Side-chain swaps in a nanobody against protocadherin alpha-7

The target is a cadherin domain of human protocadherin alpha-7.

Target sequence: DRTLYTVKLPENVSIGTLVIHPNASDLDEGLNGDIIYSFSSDVSPDIKSKFHMDPLSGAITVIGHMDFEESRAHKIPVEAVDKGFPPLAGHCTVLVEVVDVNDNAPQL

Starting nanobody, numbered sequentially along the chain: QVQLVESGGGLVQAGGTLKLSCAASGSISSMLLMAWYRQAPGKQRELVASIFIDGYTNYADSVKGRFTISKDNAENTLYLRMNSLKPEDTAVYYCKAYRIEDNVLYYYWGQGTQVTVSS

All structures and binding outcomes here come from computed models of the complex, not from measurements.

The first variant combines F52I in the binder's CDR2 with D102K in CDR3, and is predicted to hold the target more loosely than the starting design does. F52 rests against target K83, while D102 grazes target F39 and K48. The variant cannot be placed reliably, so its contacts are unknown. Losing the ring or bringing a positive charge near target K48 could be responsible. The starting sequence remains the working design.

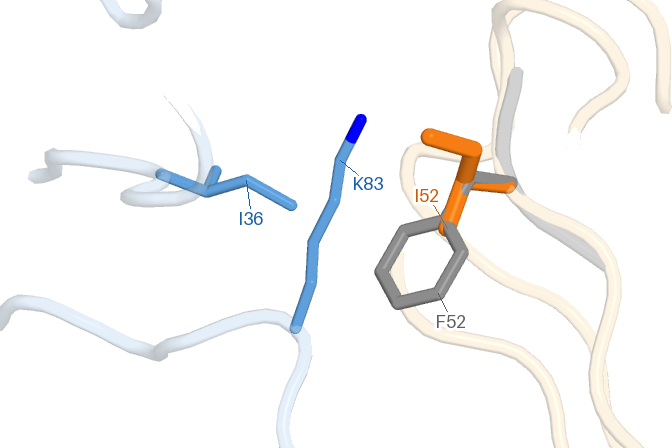
F52I, overlaid on the earlier pose, with the old side chain in gray, the new one in orange and target I36 and K83 in blue. Each close-up shows one of several predicted models, with close polar atoms joined by dashes; only those that persist from model to model count as bonds in the text.

With R99E in CDR3, predicted affinity is retained. Neither side chain makes a steady contact with the target, which probably explains why reversing the charge matters so little. The swap is not kept.

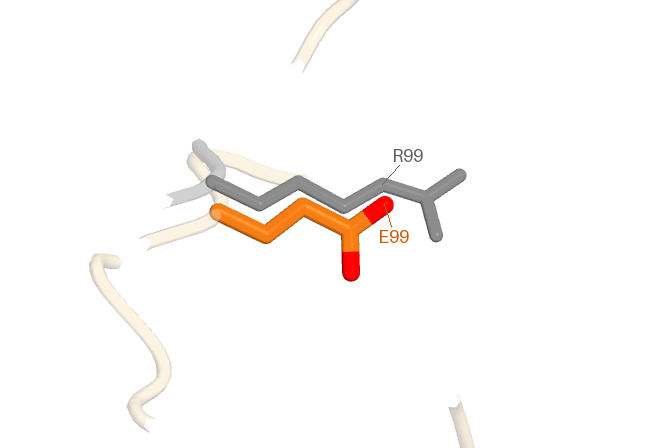
R99E, with no target residue near enough to draw.

Y107F in CDR3 is expected to bind more loosely than the working design. It removes the hydroxyl with which tyrosine hydrogen-bonds to target E79. This suggests that the acid needs a polar partner, although the variant yields no dependable pose to confirm it. Y107 stays.

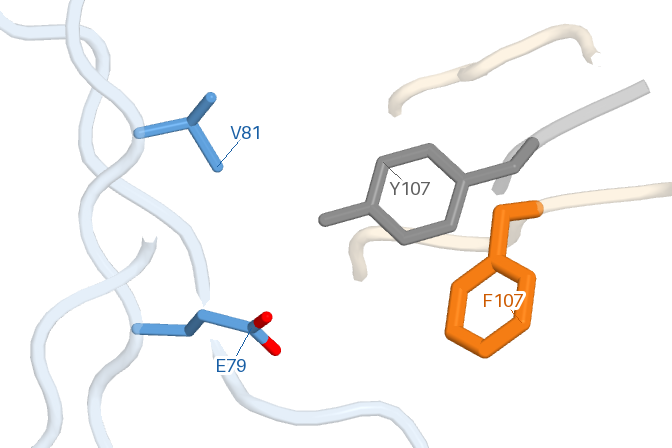
Y107F beside target E79 and V81.

After L32M in CDR1 and Y56D in CDR2, the modelled binder holds on far more tightly. L32 lies against target I36, and the longer, flexible methionine also reaches target P55 and L56. Y56 only brushes target K83, whereas aspartate packs against it and forms a salt bridge, despite the like charge of target D34 nearby. Elsewhere, binder I100 meets target P55, and binder D102 forms a salt bridge with target K48. This variant alone cannot divide the credit, and both swaps enter the working design.

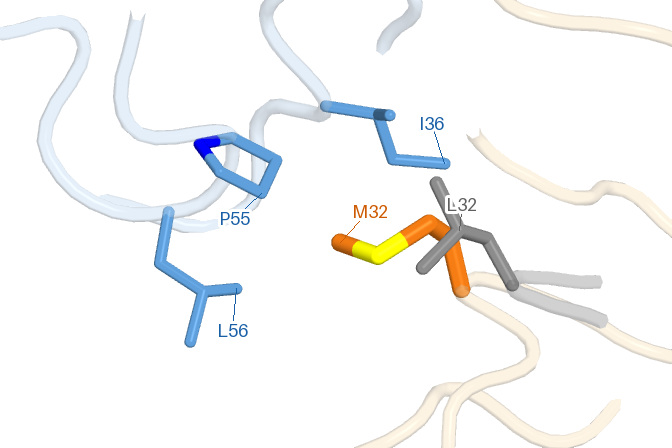
L32M with target I36, P55 and L56.

Predicted affinity improves with N103M in CDR3. Both residues share a backbone-to-backbone hydrogen bond with target F39 and lie against target F39 and H52. Methionine gives up asparagine's packing and hydrogen bond with target M53, but reaches target K48, and binder Y98 gains contact with target P87. A nonpolar side chain may suit this partly aromatic patch better than an amide. M103 is carried forward.

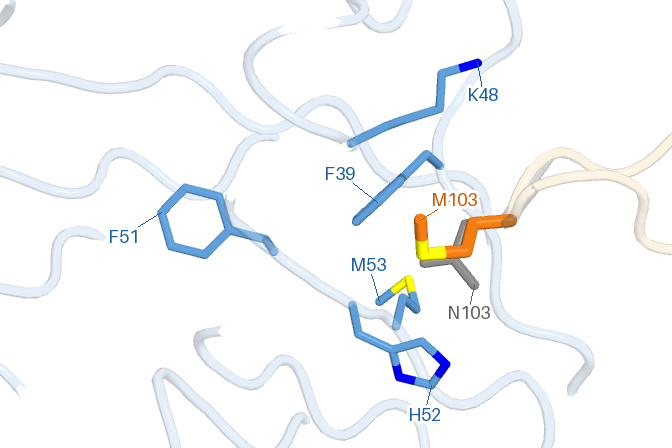
N103M among target F39, K48, F51, H52 and M53.

Pairing Y59F in CDR2 with Y107L in CDR3 gives far looser computed binding. Position 59 loses a faint contact with target F85. Y107, which now only skims target E79 and V81, becomes a leucine that grazes target P87, and binder Y98 loses its hold on that proline. These modest changes do not fully explain so large a drop, and neither swap is kept.

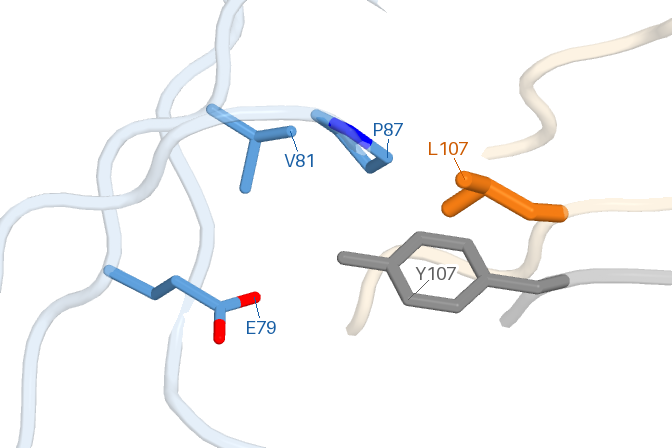
Y107L with target E79, V81 and P87.

After L33V in CDR1, the binder is predicted to grip far more loosely. Leucine rests on target P87, while the shorter, beta-branched valine merely brushes target I36. Binder Y98 also loses target P87, and binder F52 loses target I36. Leucine's reach appears to support the surrounding packing, and L33 stays.

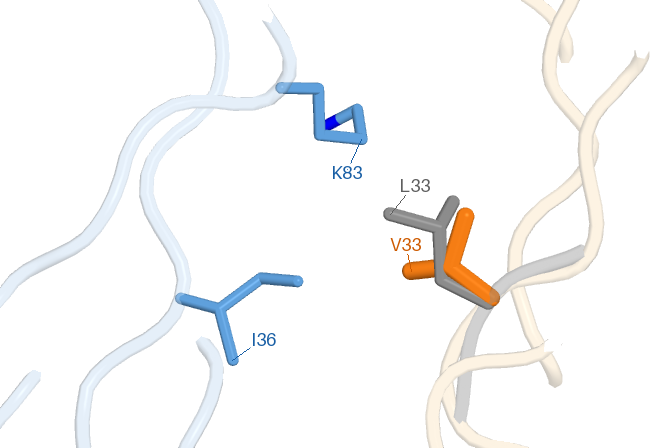
L33V near target I36 and K83, with the old binder overlaid on the new pose.

Modelled affinity falls sharply with N58Y in CDR2. Asparagine lies against target F85, but tyrosine settles on target K83 and G84. Binder L33 shifts to target I36 and K83, and both it and binder Y98 lose target P87. The bulky ring seems to disturb the fit around this target loop, and the swap is dropped.

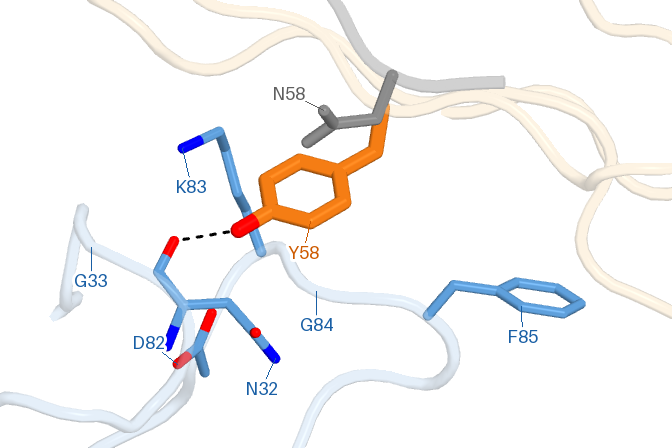
N58Y with target residues including K83, G84 and F85.

Y107R in CDR3 is expected to bind more tightly than the working design. Tyrosine's glancing contacts with target E79 and V81 give way to a salt bridge with that glutamate. Arginine offers both positive charge and hydrogen-bond donors, which phenylalanine and leucine lack, so it plausibly suits the acid better. R107 joins the working design.

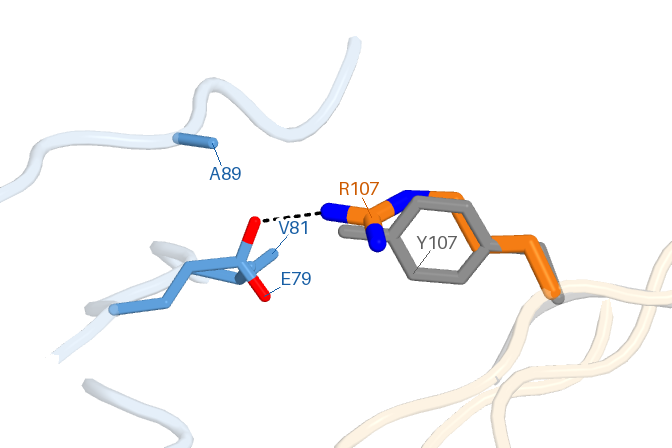
Y107R with target E79, V81 and A89.

After S30R in CDR1 and D56Y in CDR2, the modelled binder holds on about as tightly as before. Position 30 has no steady partner with either residue. Tyrosine at 56 forfeits the packing and salt bridge with target K83, hinting that they are dispensable unless R30 compensates. The working design is unchanged.

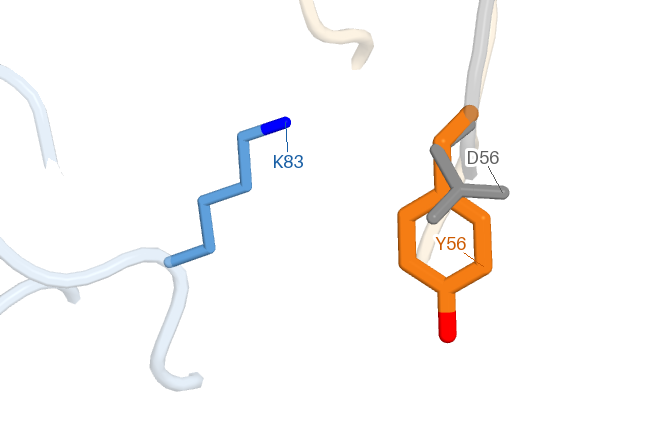
D56Y beside target K83.

Predicted affinity is retained with S30R alone. Neither serine nor arginine engages the target steadily, so compensation in the previous variant looks unlikely. S30 stays.

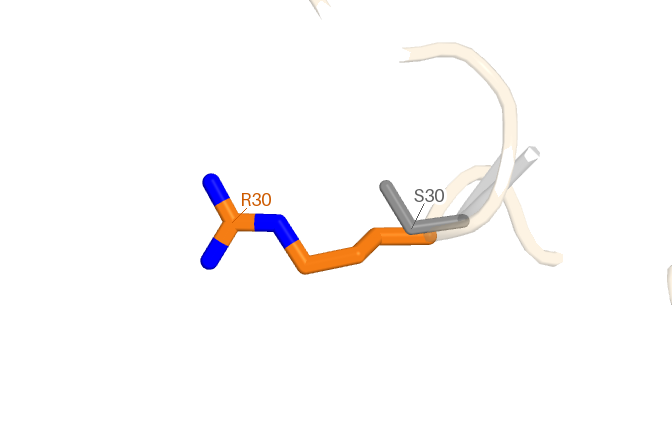
S30R, with no target residue close enough to show.

The CDR2 pair N58I and Y59P is probably indistinguishable from the working design in computed binding. Isoleucine keeps asparagine's packing against target F85, and proline grazes that ring as tyrosine does. Binder L33 replaces binder F52 against target I36, and binder D56 packs less closely with target K83. The interface seems to absorb these shifts, and neither swap is adopted.

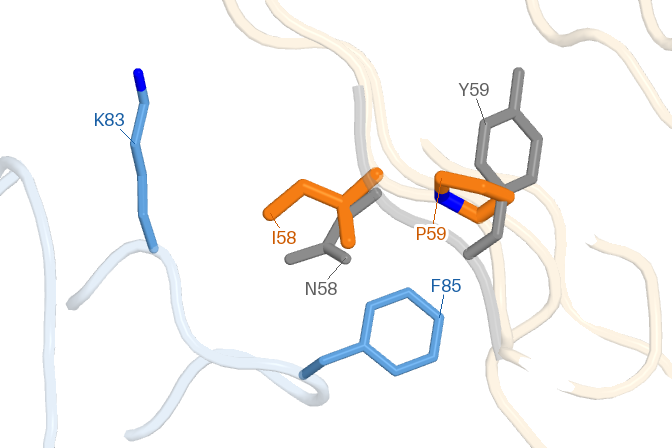
N58I and Y59P with target K83 and F85.

After N58M, the binder is predicted to hold about as tightly as the working design. Methionine also rests on target F85. Asparagine, isoleucine and methionine all preserve this contact while tyrosine does not, which suggests that fit matters more here than polarity. N58 remains.

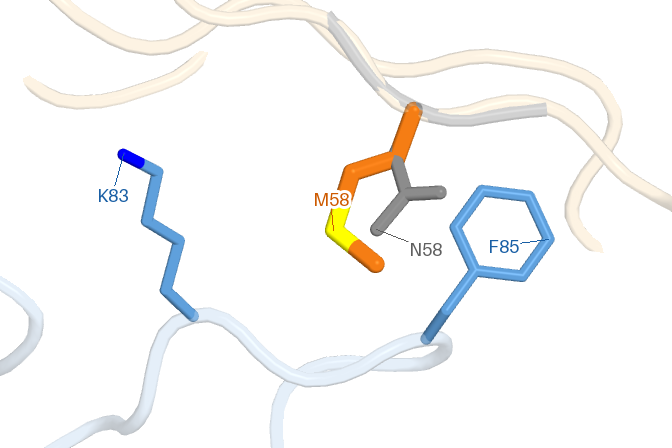
N58M with target K83 and F85.

Computed affinity diminishes with M32L, a return to the original CDR1 residue. Leucine keeps the contact with target I36 but loses target L56. This isolates one half of the earlier double swap and indicates that methionine contributes, probably by spanning both hydrophobic side chains. M32 is kept.

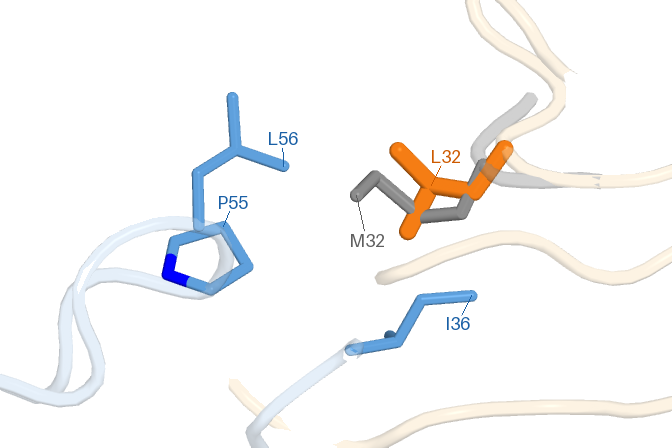
M32L with target I36, P55 and L56.

D56Y alone, reversing the other half, is expected to bind much like the working design. The salt bridge with target K83 dwindles to a light touch, and binder F52 loses target I36. The two reversions together point to L32M as the main source of the earlier gain. D56 stays in place.

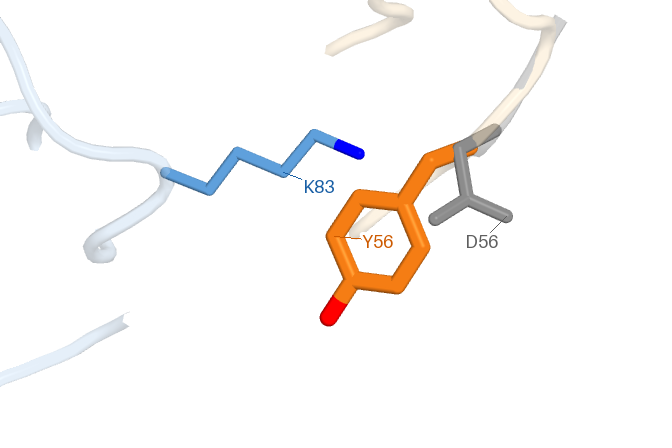
The single swap D56Y beside target K83.

After D102E in CDR3, the modelled grip is about the same. Glutamate loses aspartate's packing against target K48 but preserves the salt bridge, so either acid appears able to serve this helix residue. D102 remains.

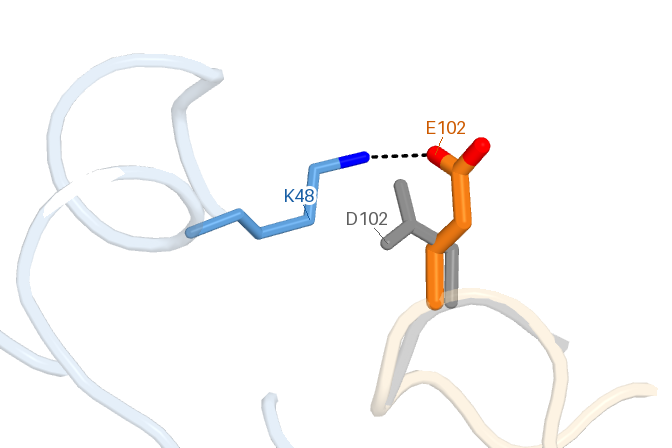
D102E beside target K48.

Predicted affinity drops steeply with F52E in CDR2. Phenylalanine lies against target I36 and K83. Glutamate loses the isoleucine and forms a salt bridge with the lysine, but sits near the like charge of target D34, while binder D56 loses its own bridge to target K83. One salt bridge thus replaces another, probably at the cost of hydrophobic packing and added repulsion. F52 stays.

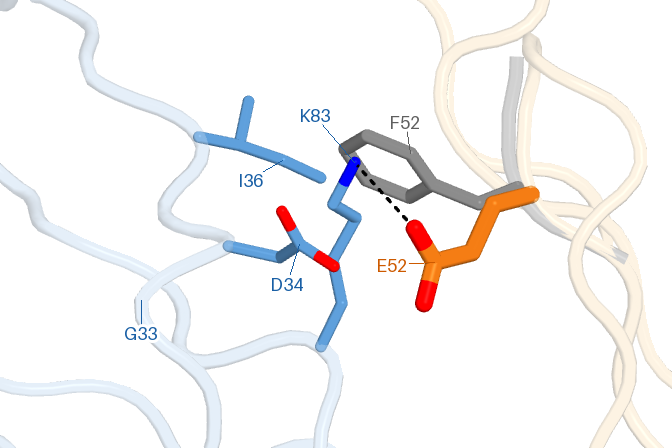
F52E among target G33, D34, I36 and K83.

M103G in CDR3 is predicted to be hard to distinguish from the working design. Side-chain packing against target F39, K48 and H52 disappears, but the backbone hydrogen bond with target F39 survives, and binder F52 gains target L56. Methionine's packing therefore does not readily explain the earlier gain from N103M, which may owe more to removing asparagine. M103 is retained.

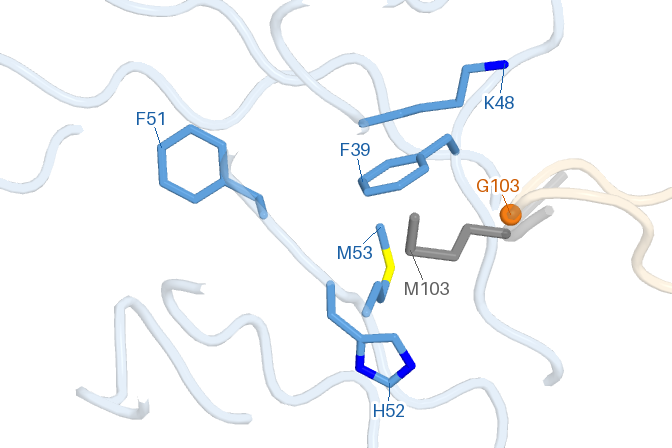
M103G among target F39, K48, F51, H52 and M53.

After D56S in CDR2, the binder is expected to hold about as tightly as before. Serine makes no steady contact, so the packing and salt bridge with target K83 vanish, and binder F52 loses target I36. As with tyrosine, the bridge seems to add little, perhaps because pairing the charges barely repays the cost of stripping away their water. The swap is not adopted.

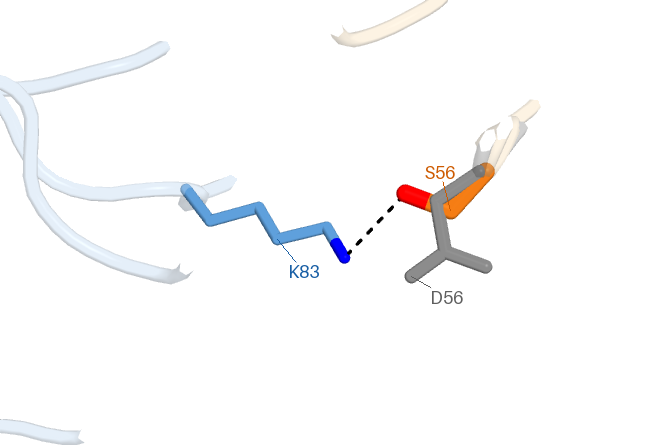
D56S beside target K83.

The best design carries L32M, Y56D, N103M and Y107R. It has a confidently modelled interface and is predicted to bind far more tightly than the starting nanobody.

Final sequence: QVQLVESGGGLVQAGGTLKLSCAASGSISSMMLMAWYRQAPGKQRELVASIFIDGDTNYADSVKGRFTISKDNAENTLYLRMNSLKPEDTAVYYCKAYRIEDMVLYRYWGQGTQVTVSS

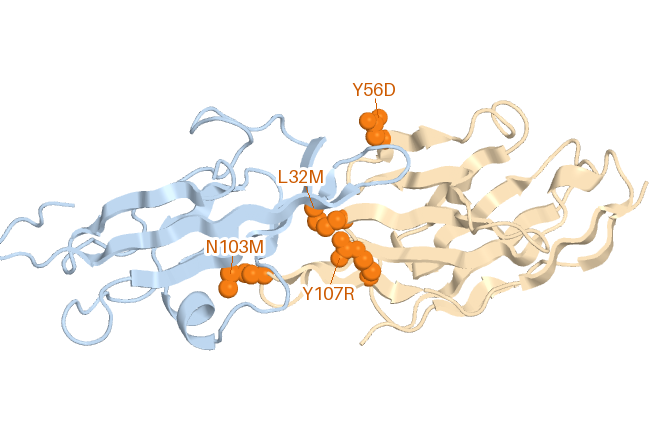
The final complex, with the target in pale blue, the binder in pale orange and the side chains that differ from the start as orange spheres.

Against this target, the predictions favor hydrophobic side chains with enough reach: methionine at binder position 32 for target I36 and L56, leucine at 33 for target P87, and phenylalanine at 52 for target I36 and K83. Position 58 accepts asparagine, isoleucine or methionine against target F85. Binder framework residues L47 and A60 also meet that ring, though their contribution is untested.

In CDR3, the predictions favor arginine at 107 opposite target E79 and accept either acid at 102 opposite target K48. Position 103 bonds to target F39 through its backbone, with methionine preferred to asparagine and glycine doing about as well as methionine. Binder positions 30, 56 and 99 tolerate the alternatives tried. The changes to avoid are shorter side chains at 32 or 33, an acid at 52 beside target D34, a bulky ring at 58 and a purely nonpolar residue at 107.